# Designing a minibinder against a NifU N-terminal domain

The surface covered by the binder ran from the target's N-terminal helices across neighbouring loops to its strands, mixing nonpolar patches with charged side chains. The target was a NIF system FeS cluster assembly NifU N-terminal domain-containing protein from Alphaproteobacteria.

Target sequence: MSDDSDLIKLYSARILALAADIPHIGTLETPMGQSSKRAPLCGSTVRVDLTLADGRVADFAQDVKACALGQAAASVVGSHVIGASRAQLQQARDQLAAMLKDNGPVPDAPFDELEVLIPAREYGNRHGSILLSLDATLDAFDQAQNAACA

Starting binder: GLDEILVAIFRKYKGKRKKIIKNLIKYYKKKGKIKELARLIKKVLKKMDEKERKELLTSLGVVLAIFDDDKLDMEFFKALNQ

Backbone model:
């Protein structure tokens, strides 16, 4: 983060388009798992409702209150989450964190569109908001699995 | 309504989109009505073709980045997705 021009590059048309059209906004009537996560530095929040079928996400809803970067991340997650296994979601979360924090490669398909967030590497205080949708989804997934085993 | 008027203005004054957006954000922010502005912008975007939407979103992104206001962003984008 060296000057104001870097922030302008970060708020690209692609980031704004994703942030403006987040899929699955809302709640589920009968969720199997629910989670709400908050990023302490910026105050962003994401709530996820989901159901599972055969160990994969079957239904998904999210409520997102975040900056443009967190909104864009939630948009990509929401676009690809149906049919995802826990392993795929955990891998996406780990790859996204490495991409942002450790100059790692873009996450594997189907979450490779998270590449749009490469410019956010320089904005460490925003990384929590960017990871929030996946964190909430993984927590909700685990709650849904625990409820199914009970 | 106002969304149709604004679409016509953005189409006629392509070189002034950033200035128009900046003034709209200033006005609505001062009045505590950022949610209303976001809803208006959503209606405007729906009435534009893909090229027009990309150009408007580019201008919007520049202006939002200049404001650099996390609370404004959160309120704006939440309402934009409603």
């Amino acid at each position: 983060m060296s000057d104001d021009s870097d922030l302008i590059k970060l708020y690209s048309a692609r980031i704004l388009a994703l942030a403006a059209d987040i899929p699955h906004i809302g709640t589920l009537e009968t969720p199997m798992g629910q989670s709400s996560k908050r990023a302490p530095l910026c105050g962003s929040t994401v709530r996820v409702d989901l159901t599972l079928a055969d160990g994969r996400v079957a239904d998904f809803a999210q409520d997102v209150k975040a900056c443009a970067l967190g909104q864009a991340a939630a948009s990509v997650v929401g676009s690809h989450v149906i049919g995802a296994s826990r392993a795929q979601l955990q891998q996406a979360r780990d790859q996204l964190a490495a991409m942002l924090k450790d100059n790692g490669p873009v996450p594997d398909a189907p979450f490779d569109e998270l590449e749009v967030l490469i410019p956010a590497r320089e904005y460490g205080n925003r990384h929590g908001s960017i990871l929030l949708s996946l964190d909430a989804t993984l927590d909700a997934f685990d709650q849904a699995q625990n409820a199914a085993c009970a | 309504g106002l969304d149709e008027i604004l679409v016509a203005i953005f189409r006629k004054y392509k070189g002034k989109r950033k200035k128009i957006i900046k003034n709209l954000i200033k006005y609505y922010k001062k009045k505590g009505k950022i949610k209303e502005l976001a809803r208006l912008i959503k209606k405007v975007l729906k009435k534009m073709d893909e090229k027009e939407r990309k150009e408007l979103l580019t201008s919007l992104g520049v202006v939002l980045a200049i404001f650099d206001d996390d609370k404004l962003d959160m309120e704006f984008f939440k309402a934009l997705n409603q």

The 82-residue binder initially engaged this surface mainly through helices 4 and 5. Each candidate was compared with the reference, the best design up to that point. All structures and mutation effects were inferred by computation rather than measured.

## Lys78His and Ala79Gly

Swapped into the starting binder, Lys78His and Ala79Gly boosted predicted binding. Binder position 78, in helix 5, traded a salt bridge with target Asp63 for a hydrogen bond, and added packing against target Lys65. Histidine plausibly suited these oppositely charged neighbours, although Ala79Gly, which made no steady contact, may also have contributed. Both mutations entered the reference.

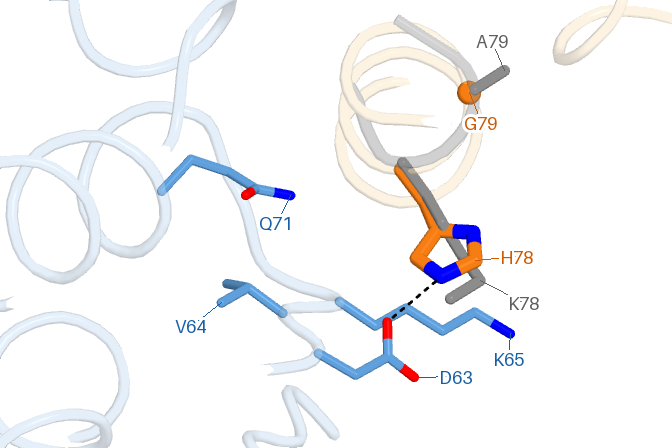
Lys78His and Ala79Gly near target Asp63 and Lys65, with old side chains gray, new ones orange and target residues blue. Throughout, dashed lines are the polar contacts of just the one model drawn; the text goes by what most predictions agree on, which may be fewer bonds.

## Met74Arg and Leu80His

Met74Arg with Leu80His was expected to lower affinity sharply. In helix 5, binder Met74 had rested on target Lys65 and Ala66, and Leu80 on target Ala20. No reliable pose emerged, perhaps because polar groups replaced both hydrophobic contacts.

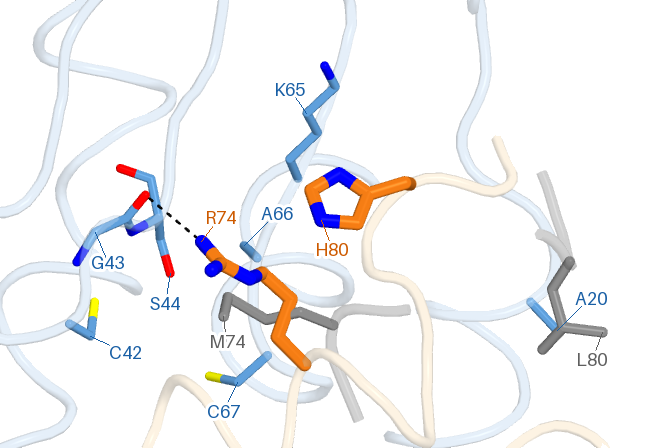
Met74Arg and Leu80His with target Ala20, Lys65 and Ala66.

## Ile66Phe and His78Phe

Under Ile66Phe and His78Phe, the modelled interaction was strongly disfavoured. Binder Ile66, in helix 4, had only grazed target Asp4. Phenylalanine could not supply His78's hydrogen bond to target Asp63, but an uncertain pose left the cause open.

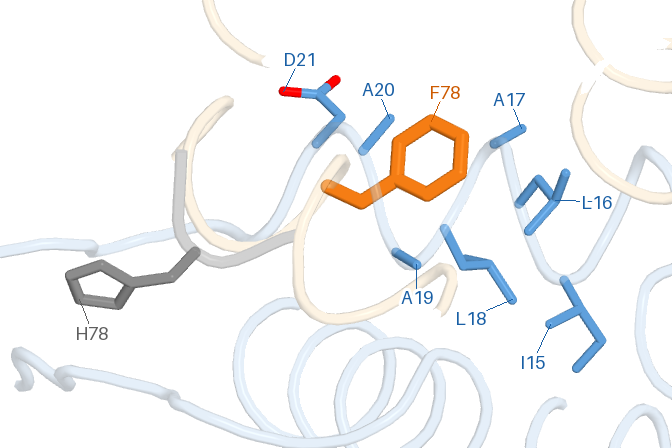
His78Phe laid onto the reference pose, with target Ile15 through Asp21.

## Leu60Ala and Leu80Ile

With Leu60Ala and Leu80Ile applied, predicted binding was greatly reduced. Binder Leu60, in helix 4, had brushed target Leu16, while Leu80 met target Ala20. The complex could not be placed confidently; lost bulk or β-branching within a helix may have disturbed packing.

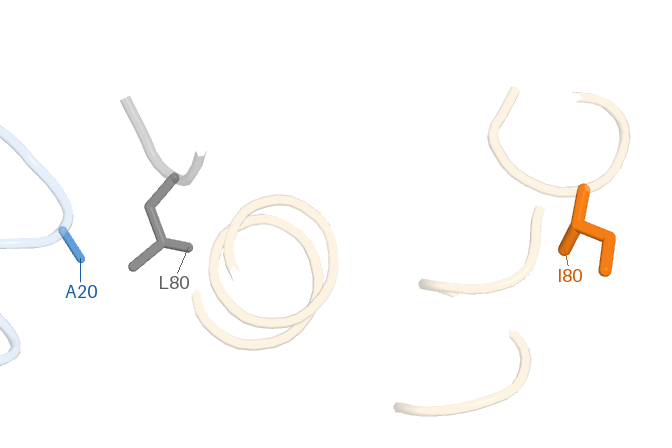
Leu80Ile laid onto the reference pose beside target Ala20.

## Gly61Ala, Val62Ile and Met74Arg

Predicted affinity for Gly61Ala, Val62Ile and Met74Arg was severely compromised. The first two enlarged helix 4 residues lying near target Tyr11 and Leu16, and near Ile8, respectively. The third again put a positive charge where methionine had met target Lys65, making it a suspect, though no dependable pose resulted.

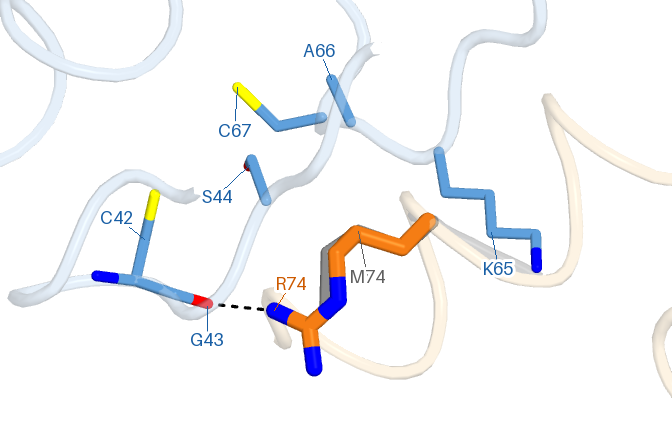
Met74Arg with target Cys42, Ser44, Lys65 and Ala66.

## Lys42Leu, Lys54Asp and Asp73Asn

Introduced together, Lys42Leu, Lys54Asp and Asp73Asn badly impaired modelled binding. Binder Lys42 had lacked steady contacts, Lys54 had skimmed target Ala13, and Asp73 had hydrogen-bonded to target Tyr11. Neutral asparagine might accept that bond less well, but the binder's placement was too uncertain to tell.

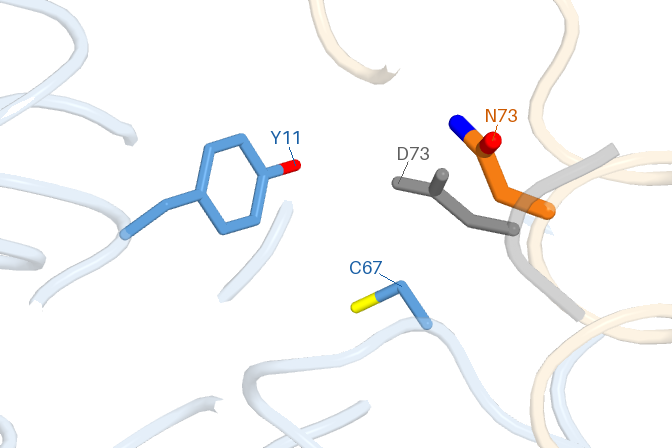
Asp73Asn with target Tyr11 and Cys67.

## Met74Ala and Asn81Met

Met74Ala with Asn81Met was expected to weaken affinity substantially. Alanine shortened the binder side chain that had reached target Lys65 and Ala66. Methionine removed the Asn81 amide that had bonded to the target backbone at Ala19 and Ile22. Either loss might explain why no convincing pose was found.

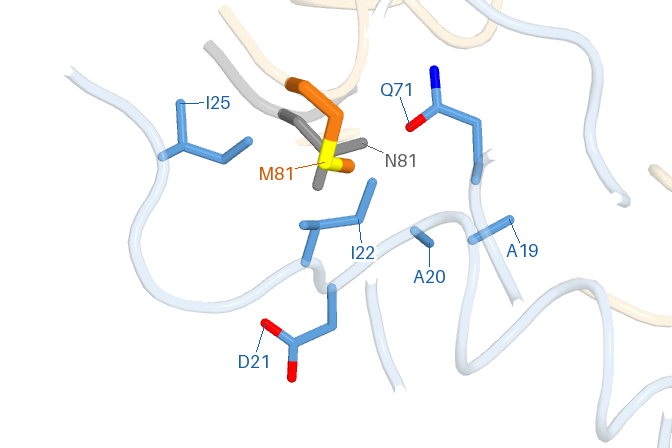
Asn81Met with target Ala19, Ile22 and Ile25.

## Ala65Val and Asp73Glu

Under Ala65Val and Asp73Glu, the predicted interaction was strongly favoured. In helix 4, binder position 65 went from touching target Leu7 to covering Asp4, Leu7, Ile8 and Tyr11. In helix 5, Glu73 kept the hydrogen bond to target Tyr11 while also reaching Cys67 and the Ala68 backbone. One or both modest extensions probably filled unused space.

Elsewhere, binder Asn81 gained a bond to the target Asp21 backbone and Lys54 settled against target Ala13, while Leu64 left target Tyr11. This candidate became the reference.

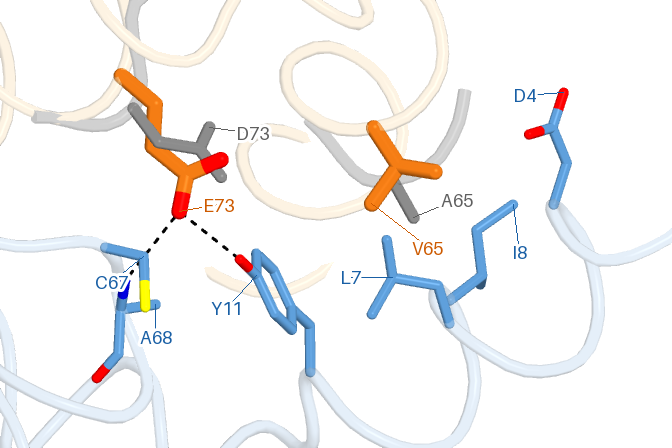
Ala65Val and Asp73Glu with target Leu7, Ile8, Tyr11, Cys67 and Ala68.

## Val62Phe, Val65Ala and Glu73Arg

With Val62Phe, Val65Ala and Glu73Arg applied, computed binding fell steeply. Binder position 62 still met target Ile8, but Ala65 lost target Asp4. Arg73 lay against target Tyr11 without either of glutamate's hydrogen bonds, suggesting a need for an acceptor. Binder Asp68 also approached the like-charged target Asp4.

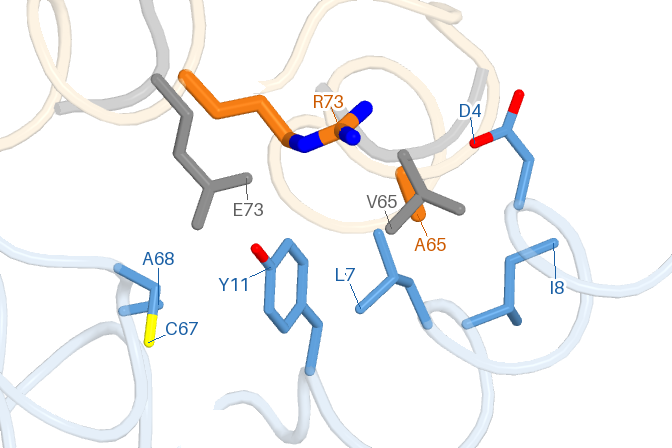
Val65Ala and Glu73Arg with target Asp4, Tyr11 and Ala68.

## Glu36Asp, Ala38Gly and Lys54Glu

Predicted affinity for Glu36Asp, Ala38Gly and Lys54Glu improved. The two helix 3 positions made no steady target contact, and binder position 54 loosened its hold on target Ala13. The benefit seemed indirect: binder Lys42 gained a salt bridge to target Asp21 and a bond to the Ala20 backbone, and Leu64 returned to target Tyr11. All three mutations were carried forward.

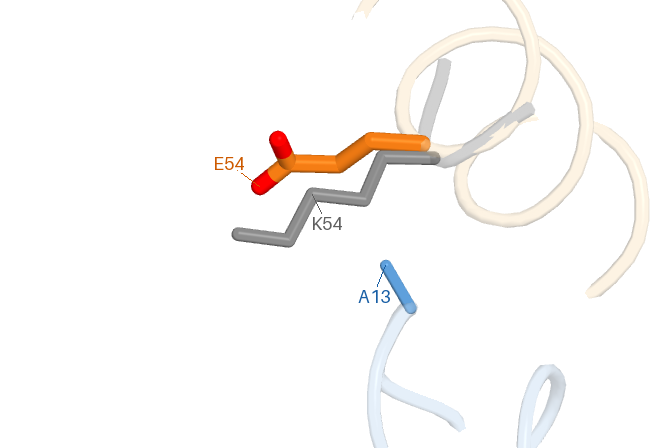
Lys54Glu beside target Ala13.

## Gly1Ser, Met48Phe and Leu80Met

Placed in the reference, Gly1Ser, Met48Phe and Leu80Met severely impaired predicted binding. Only binder position 80 had contacted the target, at Ala20; the others lay in loops. No trustworthy pose formed, and the earlier contacts did not explain why.

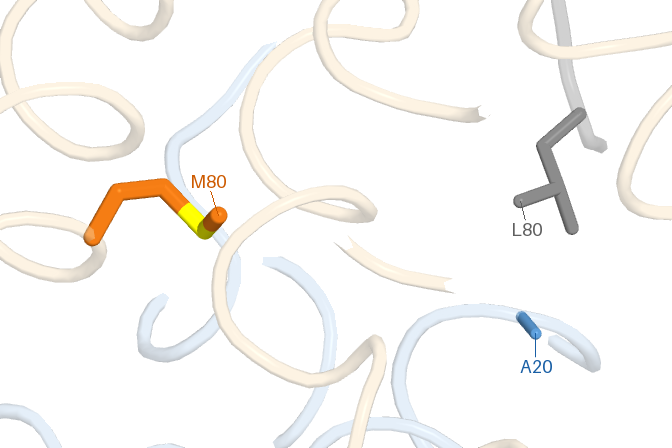
Leu80Met laid onto the reference pose beside target Ala20.

## Lys18Glu and Leu80Met

Lys18Glu with Leu80Met was expected to raise affinity. Binder position 18, in helix 2, made no steady contact, and Met80 rested on target Ala20 as leucine had, so contacts did not account for the gain. Methionine appeared tolerated, casting suspicion on the previous candidate's loop mutations. Both changes joined the reference.

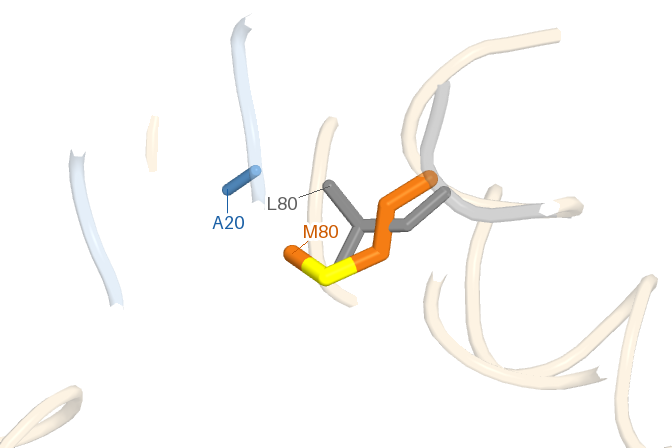
Leu80Met beside target Ala20.

## Asn81Thr and Gln82Phe

Under Asn81Thr and Gln82Phe, the computed interaction was heavily disfavoured. Binder Thr81 still packed against target Ile22 and Ile25 but lost the backbone bonds to Ala19, Asp21 and Ile22, probably lacking the amide's reach and geometry. The terminal Phe82 remained peripheral, like glutamine.

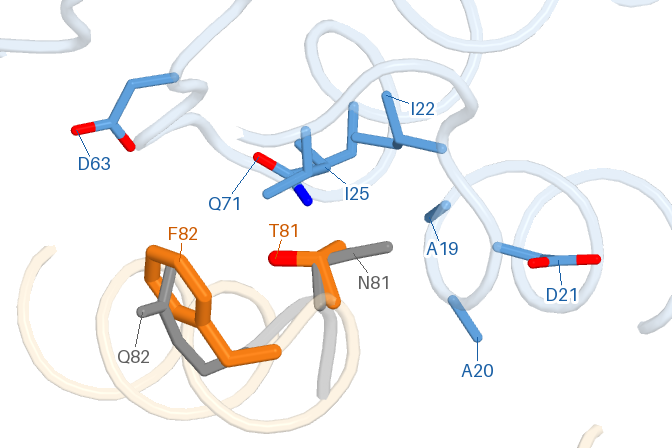
Asn81Thr and Gln82Phe with target Ala19, Asp21, Ile22 and Ile25.

## Met74Ile and His78Lys

With Met74Ile and His78Lys applied, predicted binding was much reduced. The pose shifted, and neither residue held the target strand region around Ser44, Asp63 and Lys65. Binder Lys42 also lost its salt bridge. Lysine had reached target Asp63 in the starting design, so branched isoleucine may have contributed to the displacement.

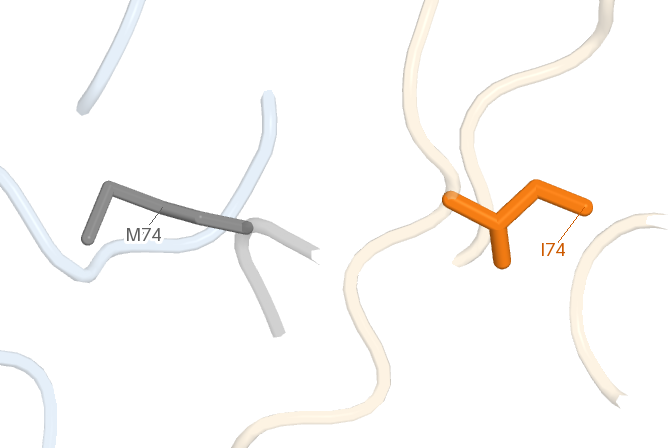
Met74Ile with the old binder laid onto the new pose, where no target residue was close enough to draw.

## Leu57Glu, Val65Phe and His78Tyr

Modelled affinity for Leu57Glu, Val65Phe and His78Tyr was deeply compromised. Binder Glu57 placed a charge against nonpolar target Ala13, Leu16 and Ala17, a likely cost. Phe65 exchanged target Asp4 and Ile8 for Leu10 and Tyr123, perhaps being too large for valine's niche, while Tyr78 preserved histidine's contacts. Binder Asp68 gained a salt bridge to target Arg126 as Lys42 lost its own.

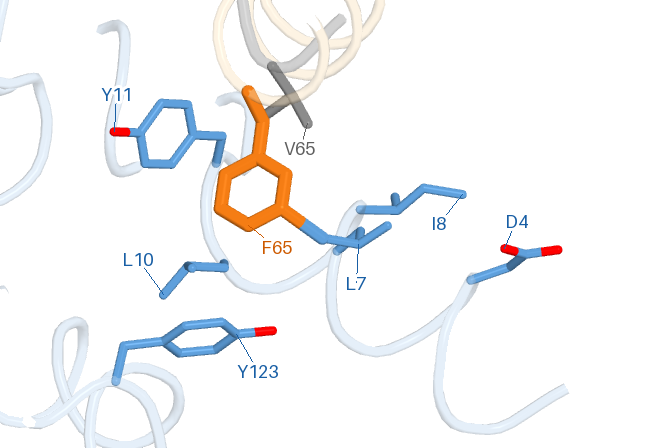
Val65Phe with target Leu7, Ile8, Leu10, Tyr11 and Tyr123.

## Glu73Thr and Gln82Phe

Substituted into the reference, Glu73Thr and Gln82Phe greatly impaired predicted binding. Binder Thr73, apparently too short, lost both hydrogen bonds and merely grazed target Ala68. Binder Met74, Phe77 and His78 also shed contacts, which new packing of Phe82 on target Ile25 and Phe77 on target Ala20 seemingly could not offset.

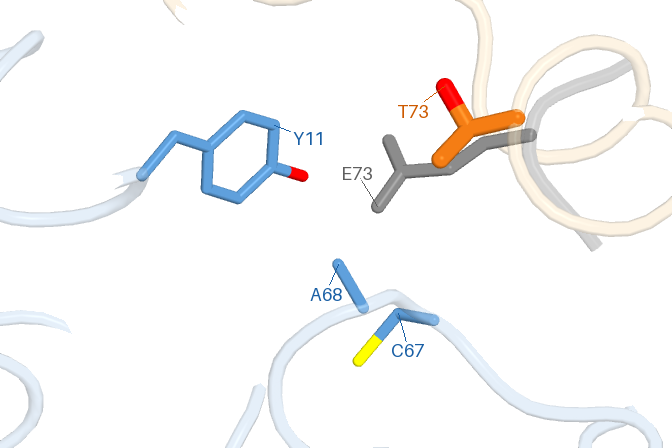
Glu73Thr with target Tyr11, Cys67 and Ala68.

## Val62Lys and Met74Asp

Val62Lys with Met74Asp was expected to lower affinity. Binder Lys62 still met target Ile8, though it brought charge to a hydrophobic partner. Asp74 retained target Lys65 and bonded to the Ala66 backbone but lost Ser44. Binder His78's contacts and Lys42's salt bridge also disappeared, suggesting that the new bond compensated only partly.

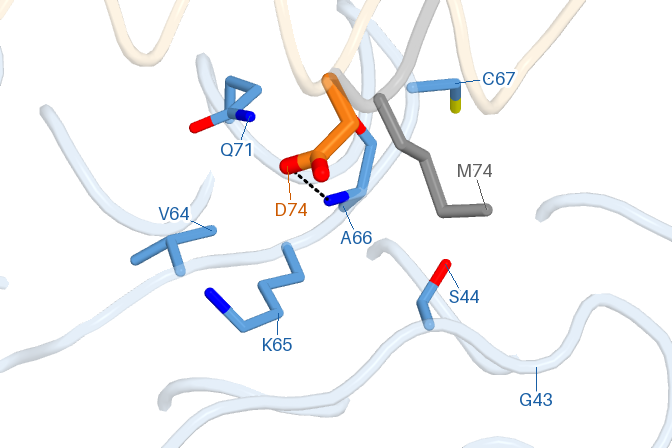
Val62Lys's companion mutation, Met74Asp, with target Ser44, Lys65 and Ala66.

## The resulting design

The best design was the Lys18Glu and Leu80Met candidate, which also carried Glu36Asp, Ala38Gly, Lys54Glu, Ala65Val, Asp73Glu, Lys78His and Ala79Gly. Its interface was confidently modelled, and its predicted binding far exceeded that of the starting binder.

Final binder: GLDEILVAIFRKYKGKREKIIKNLIKYYKKKGKIKDLGRLIKKVLKKMDEKEREELLTSLGVVLVIFDDDKLEMEFFHGMNQ

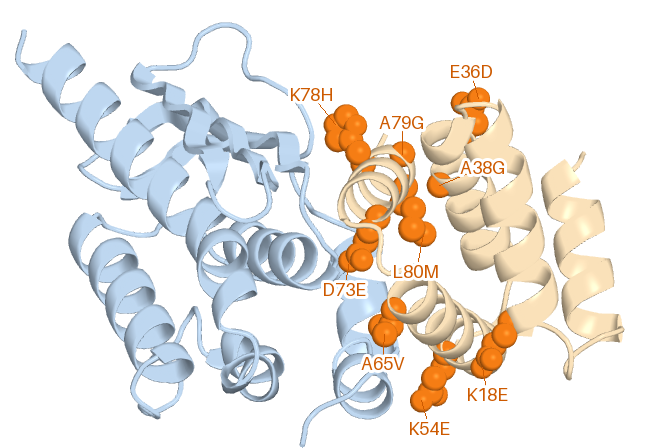
The final complex, with the target pale blue, the binder pale orange and side chains differing from the start as orange spheres.

## What the target wanted

Mutations always came in groups, so individual preferences remained inferences. The predictions favoured aliphatic residues along binder helix 4: Leu57 and Leu60 on the target's Leu16 patch, Val62 on target Ile8, Leu64 on target Tyr11, and a compact Val65 against target Leu7, Ile8 and Tyr11.

In binder helix 5, they favoured a long acceptor, Glu73, for target Tyr11 and the Ala68 backbone; flexible Met74 across target Ser44, Lys65 and Ala66; and a hydrogen-bonding ring, His78, beside target Asp63. Binder Phe77, never varied, covered target Leu16, Ala19, Ala68 and Gln71. The target loop from Ala19 to Ile22 suited methionine or leucine at binder position 80, an amide at 81 and a positive Lys42 opposite target Asp21.

The predictions argued against candidates that put charge on the nonpolar patches, placed an aromatic at binder position 62 or 65, shortened or reversed the charge of Glu73, or replaced Met74 or Asn81.